A phenylalanine on a loop stood out in this site on a putative D-allulose-6-phosphate 3-epimerase. It offered an aromatic surface beside a helix bearing an isoleucine, a tyrosine and several charged side chains. The binder was a helical minibinder of 82 residues. All structures and binding changes here were computed, with outcomes reflecting how a model judged each variant's interface, and nothing was measured.

Target sequence: MDCKFSPSLMCMNLLELKNQIDILNERADFYHIDIMDGHYVNNITLSPYFIKQIRSIAKLPIDAHLMVEKPESIINDAAKAGADYITPHAETIDRQAFRIIKKIKDLGCRAGIALNPATSIESIKYYLHLLDKITIMTVDPGFAGQPFIPEMLKKIEQLKEIKQKNGYKYLIEVDGACNFKTFSELFKAGAEVFILGTSGLFGLDDNLEKAWDIMIDNFSYQIKNIQKIESVS

Starting binder: NEQERLEKFELQSEALVFRYASKFDKRVEAGGGSQNPEARKQAYAAYGELMEELAGIEEKFGFTVSPELLAQALAFLEEALS

A model of the two together, with the target as the first chain:
Amino acid sequence: MDCKFSPSLMCMNLLELKNQIDILNERADFYHIDIMDGHYVNNITLSPYFIKQIRSIAKLPIDAHLMVEKPESIINDAAKAGADYITPHAETIDRQAFRIIKKIKDLGCRAGIALNPATSIESIKYYLHLLDKITIMTVDPGFAGQPFIPEMLKKIEQLKEIKQKNGYKYLIEVDGACNFKTFSELFKAGAEVFILGTSGLFGLDDNLEKAWDIMIDNFSYQIKNIQKIESVS
Amino acid sequence: NEQERLEKFELQSEALVFRYASKFDKRVEAGGGSQNPEARKQAYAAYGELMEELAGIEEKFGFTVSPELLAQALAFLEEALS
């Protein structure tokens, strides 16, 4: 199984932005940009303006994660700024999901969807075939440091089963408490893209190159043990 | 503040100890397996490196690594040597 890493740039040392982007360009697979409006979640973080500012130096696909009550107007701005994926929350588009997904694709972007922990996959089942990436929140959005919600492992497993049974193309992504304590369970459940924040990457060492090495050594060790067990059985 | 500094200390020290589970295994493999004296010597050297790095983190943050975490580090070493 091919694993991909997506650093959450709101957790980056923005005082060293260019240097940190240069380091991550050669290591990561995606950039994850959390856009919060202070209403859907009680926080304000990054924006389409941030995407525009980094686009010329960011060599990786950018995913605009829209934690906003009214994503439709922000979708246009994110696409214009250079996002490659646009990922609203399913709960914010449920009355117009097909129209919104078509709009994302018409703008030349790949379509993502994020699910809050309490939201069932059933709520998105009729448009799973249109999605390029699905993000399972493993903590409630908006607050740092929340504990991992282990019930989300079952939701990840369900997405893996549906993907395999129907031949769907979406990537299974996880966001929240994705770190050296959870990598093994998330990988075993079927997660393919790992969003890395403070506990997953940026907080592991003040030097980002060393933090990356710590993260990757931990991840590689944990998946090696799982793959070893599966090959024997 | 002190609580934030403690949380950062705990994250960095624990992540480093878990990283060394991988390093112990790699040293044992590179040295020819857990029964090879050279492999065992290299694994113990890696344990010494971990202790030096933890001491650096303790000095930087002003906290002491818990006995539970040190026991975890030793358990990883013993597992790699088994």
């Amino acid at each position: 199984m091919d694993c991909k890493f997506s650093p959450s740039l709101m957790c980056m040392n923005l005082l060293e932005l260019k240097n940190q982007i240069d380091i991550l360009n050669e290591r990561a697979d995606f950039y994850h940009i959390d856009i919060m409006d202070g209403h859907y979640v009680n926080n304000i973080t990054l924006s389409p303006y941030f995407i525009k500012q980094i686009r010329s130096i960011a060599k990786l696909p950018i995913d605009a994660h829209l934690m906003v009550e009214k994503p439709e107007s922000i979708i246009n701005d994110a696409a214009k700024a250079g996002a490659d994926y646009i990922t609203p929350h399913a709960e914010t588009i449920d009355r117009q999901a097909f129209r919104i997904i078509k709009k994302i694709k018409d703008l030349g972007c790949r379509a993502g969807i994020a699910l809050n922990p309490a939201t069932s996959i059933e709520s998105i089942k009729y448009y799973l075939h249109l999605l390029d990436k699905i993000t399972i929140m493993t903590v409630d959005p908006g607050f740092a440091g929340q504990p991992f919600i282990p019930e989300m492992l079952k939701k990840i497993e369900q997405l893996k089963e549906i993907k395999q049974k129907n031949g769907y193309k979406y990537l299974i992504e996880v966001d929240g408490a994705c770190n050296f304590k959870t990598f093994s369970e998330l990988f075993k459940a079927g997660a393919e893209v790992f969003i890395l924040g403070t506990s997953g990457l940026f907080g592991l060492d003040d030097n980002l190159e060393k933090a990356w090495d710590i993260m990757i050594d931990n991840f590689s060790y944990q998946i090696k043990n799982i793959q070893k067990i599966e090959s024997v059985s | 503040n002190e609580q934030e500094r403690l949380e950062k200390f705990e994250l960095q020290s624990e992540a480093l100890v878990f990283r060394y589970a991988s390093k112990f295994d790699k040293r044992v493999e590179a040295g020819g397996g857990s029964q090879n004296p050279e492999a065992r010597k290299q694994a113990y050297a890696a344990y010494g490196e971990l202790m030096e790095e933890l001491a650096g983190i303790e000095e930087k943050f002003g906290f002491t690594v818990s006995p539970e975490l040190l026991a975890q580090a030793l358990a990883f070493l013993e597992e790699a040597l088994s």

Below, residues numbered 180 and above belong to the target, and all lower numbers belong to the binder. The binder's first helix lay across F180 and reached Y221, while E53 and K60 on the second helix formed salt bridges with K210 and D206. Each trial was built on, and compared with, the best design so far, called the incumbent.

Trial 1, R19V/E53D, was predicted to diminish binding. R19 had lain against D213, I214 and D217, forming a salt bridge with D217. Valine kept only I214 and a backbone hydrogen bond to N218. On the second helix, the shorter aspartate lost the bridge to K210, so either missing charge pair could have contributed.

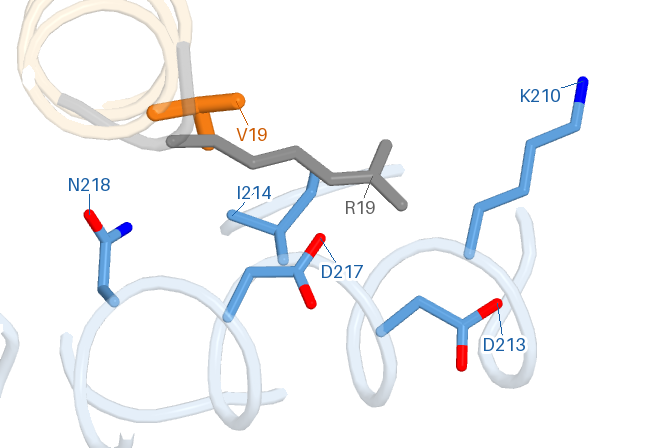
R19V near target residues D213, I214 and D217, with the old side chain in gray, the new one in orange and the target's residues in blue. Only one of the repeated predictions is pictured each time, with dashes for its possible hydrogen bonds; only those that persist from model to model count as bonds in the text.

In trial 2, R19H/S22H/F76Y was expected to be a weaker binder. H19 traded the D217 salt bridge for a hydrogen bond and gave up D213 and N218. H22 added D217 to its Y221 contact, and position 76, on the third helix, stayed clear of the target. F18 gained N218, Y221 and Q222, while D25 left Y221. These mixed changes pointed to no single cause.

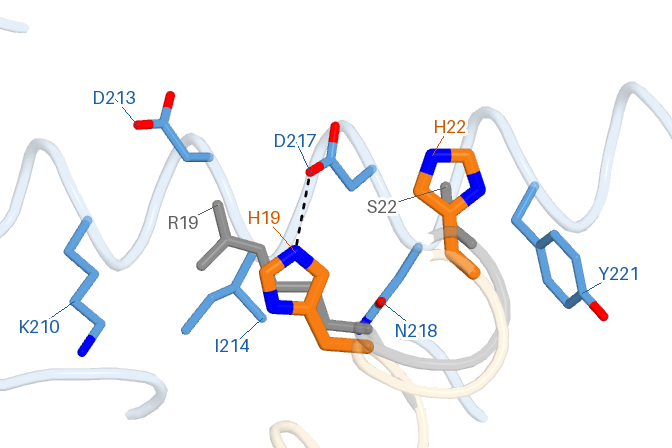
R19H and S22H beside the target's I214, D217 and Y221.

Trial 3 introduced K8E/E14K, which was predicted to destabilize the complex severely. The model could not place this variant reliably. K8 had paired with D206 and E14 with K181, so both reversals would have set like charges face to face, a plausible explanation.

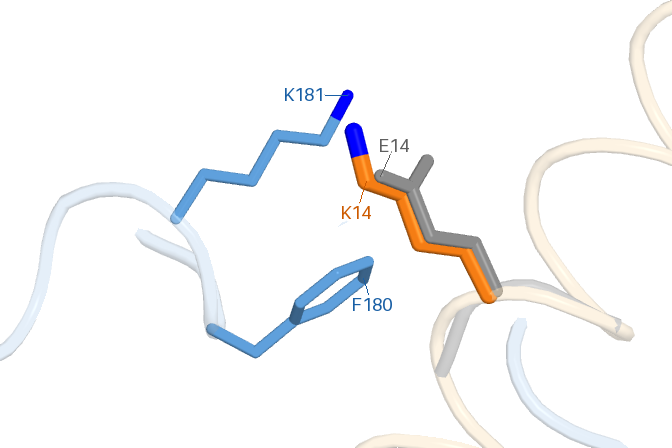
E14K, overlaid on the earlier design's pose, near the target's F180 and K181.

K8N/L11M/R19N, in trial 4, was predicted to bind more weakly. The neutral asparagines lost the salt bridges to D206 and D217. L11 had nestled among F180, S199, G203 and L204, whereas methionine reached T198 and left both hydrophobic side chains. Q12 also lost its hydrogen bond to the G203 backbone.

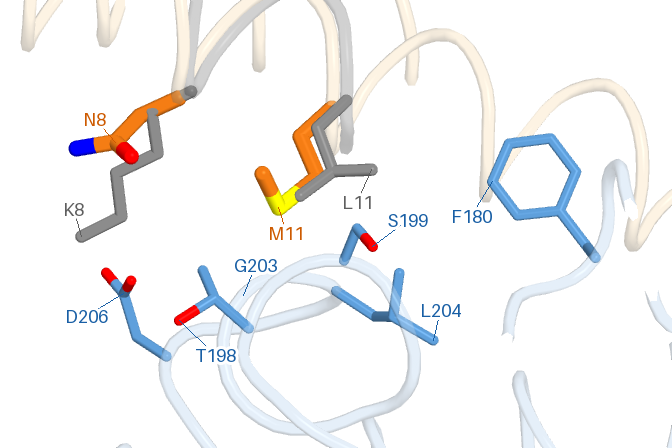
L11M and K8N with target residues F180, T198, S199, G203, L204 and D206.

For trial 5, L11I/E14Q/S22L, binding was predicted to diminish sharply. Isoleucine retained only S199 and L204, perhaps because branching close to the backbone suited this spot less well. Q14 replaced the K181 salt bridge with a hydrogen bond. L22 added contact with D217, an acid that a nonpolar side chain cannot hydrogen-bond to, and D25 lost Y221.

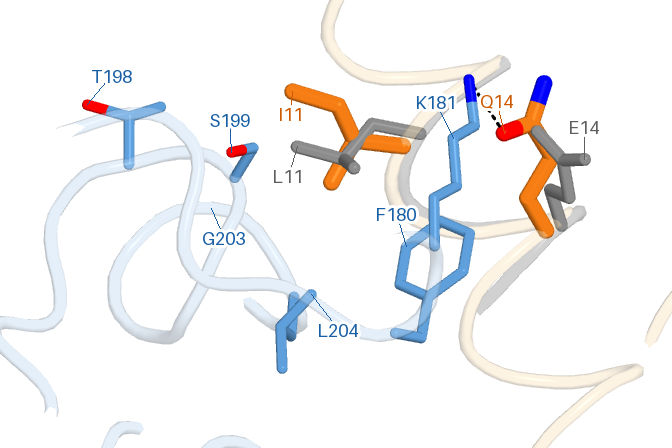
L11I and E14Q among the target's F180, K181, S199, G203 and L204.

Trial 6, F18L/R19H, was predicted to boost binding and became the incumbent, so both substitutions carried forward. F18 had touched only F180, but leucine spanned F180, N218, Y221 and Q222. H19 rested on I214 and hydrogen-bonded to D217, while F76 gained the Y221 contact and D25 lost it. Since R19H had also appeared in the unfavorable trial 2, leucine was the likelier contributor, possibly by letting the helix seat better, though neither substitution was tested alone.

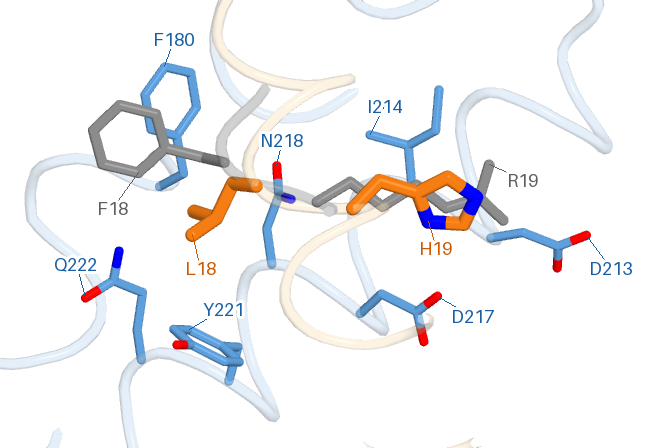
R19H and F18L against target residues F180, I214, D217, N218, Y221 and Q222.

With E14S/K60R in trial 7, predicted binding was essentially unchanged, and the incumbent stayed. Serine still touched F180 but had no salt bridge to K181, and R60 did not keep the bridge to D206. Both pairs seemed dispensable here, perhaps because water competes well for exposed charges.

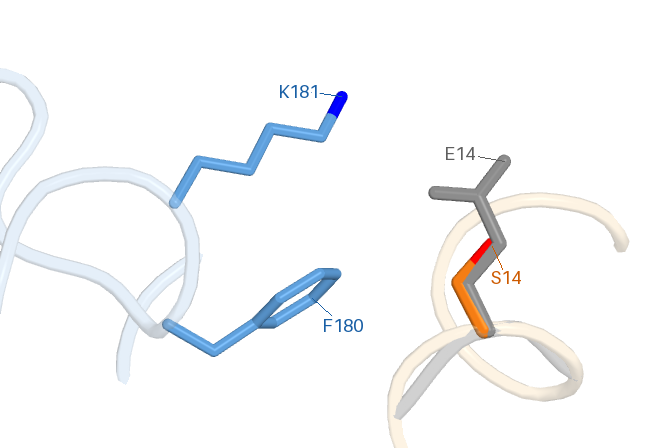
E14S next to the target's F180 and K181.

Trial 8's L18E/K26R was expected to be a much weaker binder. R26 preserved the salt bridge that K26 made with D217 in the incumbent. E18, however, lost N218, Y221 and Q222 and kept only F180. The likely problem was a carboxylate between aromatic rings, where it would shed water without finding a positive partner.

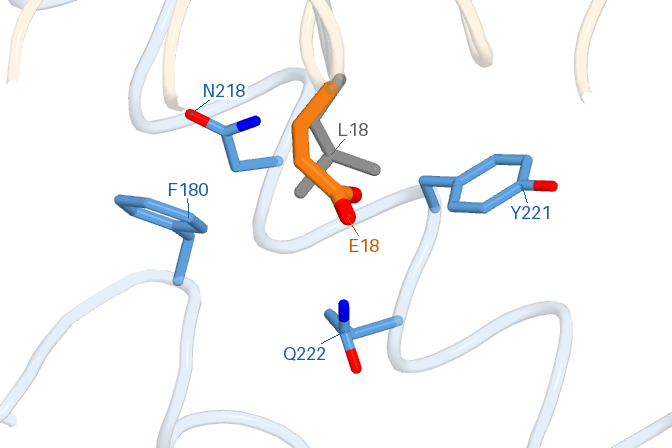
L18E with the target's F180, N218, Y221 and Q222.

In trial 9, L18F/R27I/E52A was predicted to destabilize the complex. The restored phenylalanine again touched only F180, F76 lost Y221, and the backbone hydrogen bond to N218 moved from A15 to H19. Positions 27 and 52 had no lasting target contacts before or after. This supported leucine as the better fit at 18, although indirect effects of the other substitutions remained possible.

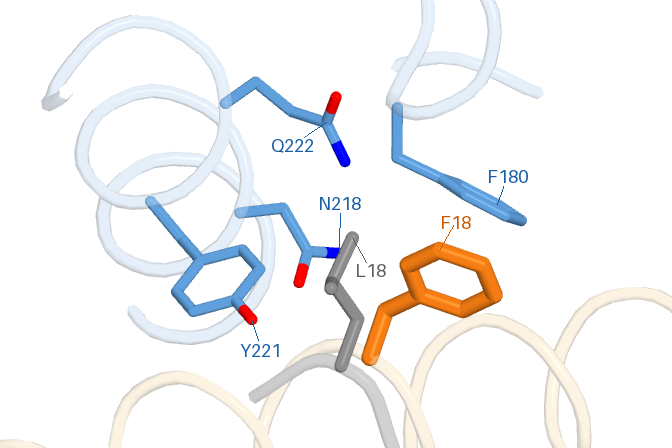
L18F beside target residues F180, N218, Y221 and Q222.

E14F/H19I came in trial 10 and was predicted to bind far more weakly. No dependable binding geometry emerged. Isoleucine could not supply H19's hydrogen bond to D217, and phenylalanine put a bulky ring where E14 had met F180 and K181. Serine had been tolerated at 14, so crowding or the loss of polarity at 19 seemed likelier than the missing K181 bridge.

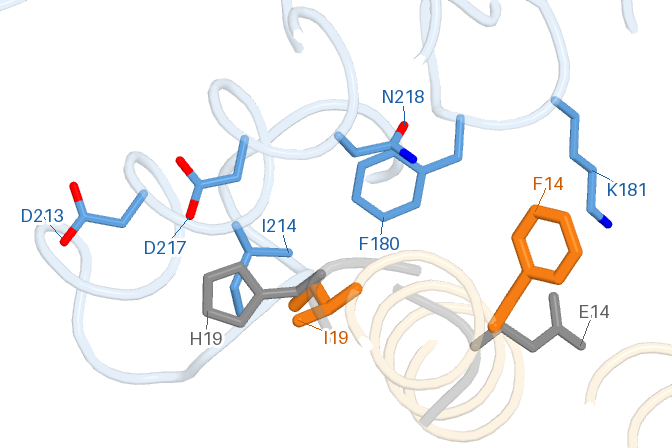
H19I and E14F near the target's F180, K181, I214 and D217.

Trial 11, E14S/A15V, was expected to bind about as well as the incumbent and was not carried forward. The K181 bridge disappeared again. Valine kept A15's contact with F180 and its backbone hydrogen bond to N218, and also reached L204 and I214. There was apparently room for a slightly larger hydrophobic group, but the added contacts brought no net predicted gain.

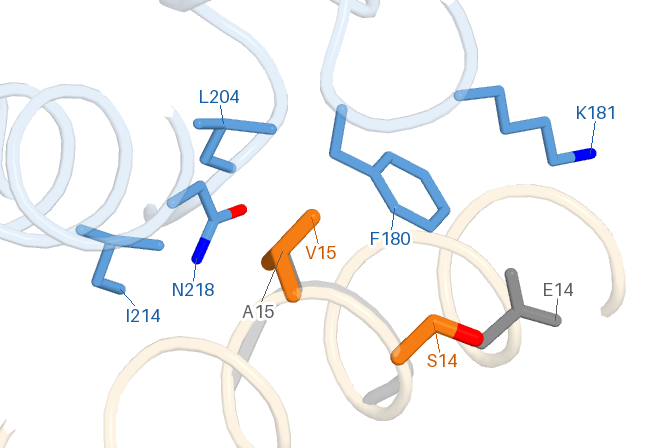
A15V and E14S with target residues F180, K181, L204, I214 and N218.

L16A/S22D, in trial 12, was predicted to diminish binding greatly. L16 had only grazed I214, and alanine made no lasting contact. D22 touched Y221 but brought its negative charge close to D217, which S22 had contacted. Repulsion may have shifted the helix, since Q12 switched its hydrogen bond from G203 to D206, and A15 exchanged F180 and N218 for L204.

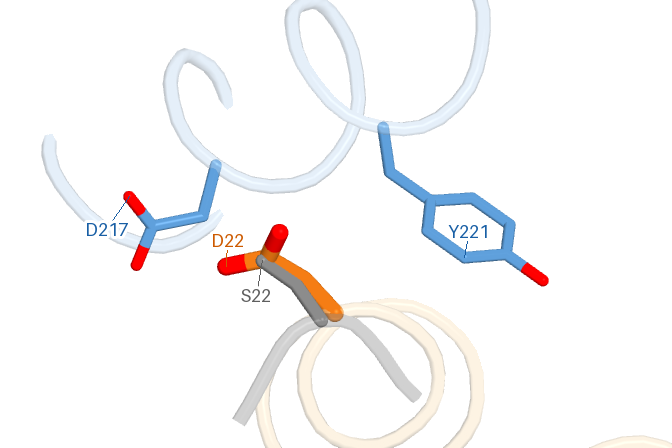
S22D beside the target's D217 and Y221.

Trial 13 made A15L/A21L, and the complex was predicted to be strongly destabilized. The model found no convincing placement for it. The alanines had sat directly against F180 and Y221, respectively, so a leucine at either position could have held the helix away from the target.

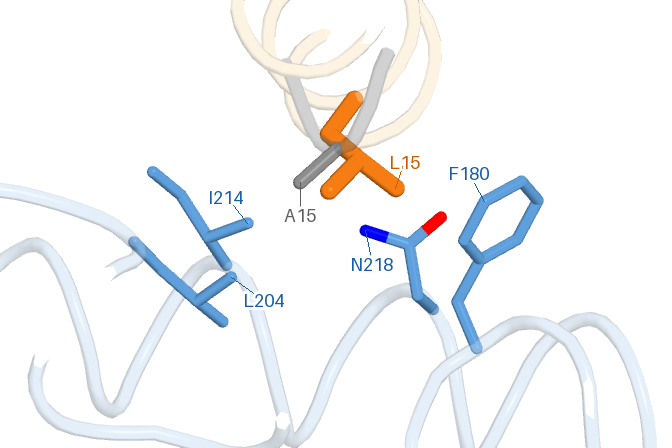
A15L near target residues F180, L204, I214 and N218.

The variant in trial 14, A15G/D25E/F76V, was predicted to bind more weakly. Glycine kept the backbone hydrogen bond to N218 but lost F180, and it also tends to loosen helices. V76 only brushed Y221, and L18 lost Q222. E25 retained the incumbent's salt bridge from D25 to K224 and added Y221, which left the two smaller side chains as the more plausible causes.

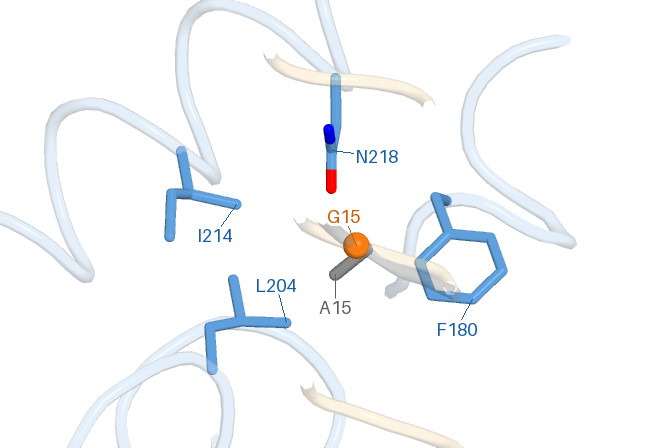
A15G with the target's F180, L204, I214 and N218.

Trial 15, S22H/I57L/F76Y, was expected to be a stronger binder, and all three substitutions entered the new incumbent. S22 had touched only D217, while histidine reached both D217 and Y221, a sensible role for a polar ring between an acid and a tyrosine. Y76 maintained contact with Y221, position 57 stayed off the interface, and K26 lost its D217 bridge. S22H and F76Y had also been in trial 2, so any benefit from them may have depended on L18 or L57.

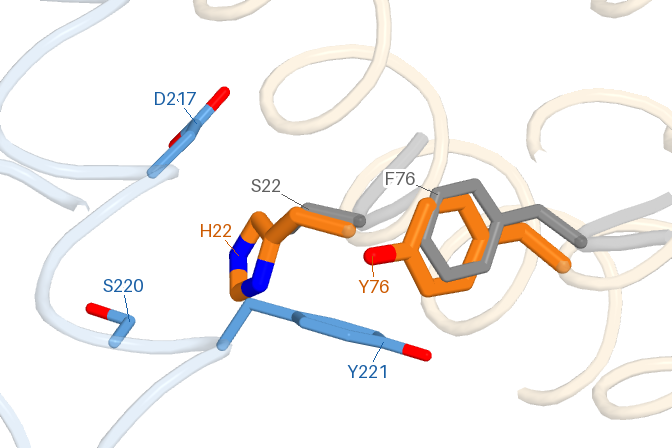
S22H and F76Y around target residues D217, S220 and Y221.

In trial 16, A15D/D25E was predicted to bind much more weakly. Its position on the target could not be modelled with confidence. E25 had preserved the K224 bridge in trial 14, so suspicion fell on D15, which would have put a charge in the hydrophobic space bordered by F180, L204 and I214.

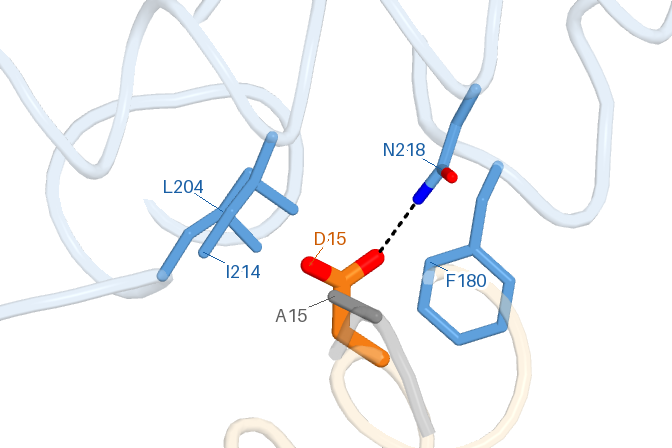
A15D among the target's F180, L204, I214 and N218.

L11V/K23P/D25G, in trial 17, was predicted to destabilize the complex substantially. The shorter V11 lost S199 and only skimmed F180, G203 and L204. P23 gave up a faint contact with D217, and G25 lost the K224 bridge. Proline and glycine may also have disrupted the helix, consistent with L18 losing Y221 and Q222 and H22 losing D217.

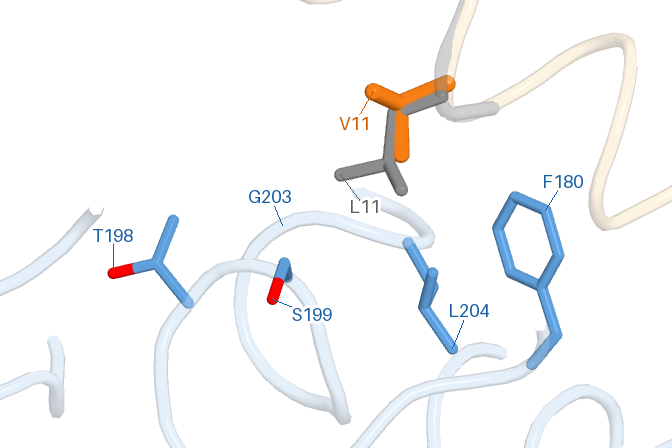
L11V with target residues F180, S199, G203 and L204.

The best design overall came from trial 15. It carried F18L/R19H/S22H/I57L/F76Y, had a confidently modelled interface, and was predicted to bind far more tightly than the starting binder.

Final binder: NEQERLEKFELQSEALVLHYAHKFDKRVEAGGGSQNPEARKQAYAAYGELMEELAGLEEKFGFTVSPELLAQALAYLEEALS

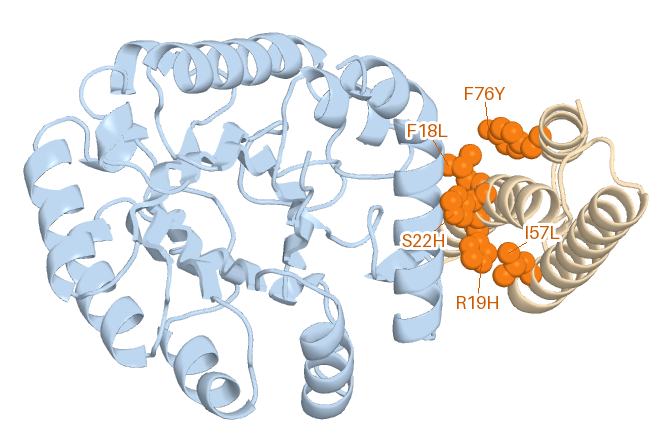
The whole final complex, with the target in pale blue, the binder in pale orange and the side chains that differ from the start as orange spheres.

Because substitutions came in groups, the preferences at individual positions were inferences. The predictions favored an intact first helix with a closely fitted hydrophobic face against F180. That meant leucine at 11 to reach G203 and L204, alanine or valine at 15, and leucine at 18 to span F180 and Y221. Around D217 and Y221, they favored polar rings, with histidine at 19 and 22 alongside L18, supported by a small A21 and an aromatic residue at 76.

The best design also kept Q12's hydrogen bond to G203 and the salt bridges from K8 to D206, D25 to K224 and E53 to K210, while those from E14 and K60 appeared expendable. The predictions argued against acids at 15, 18 or 22, reversed charges at 8 and 14, and valine, isoleucine or methionine at 11. They also disfavored aliphatic side chains at 19, leucines at 15 and 21, and proline or glycine within the binding helix.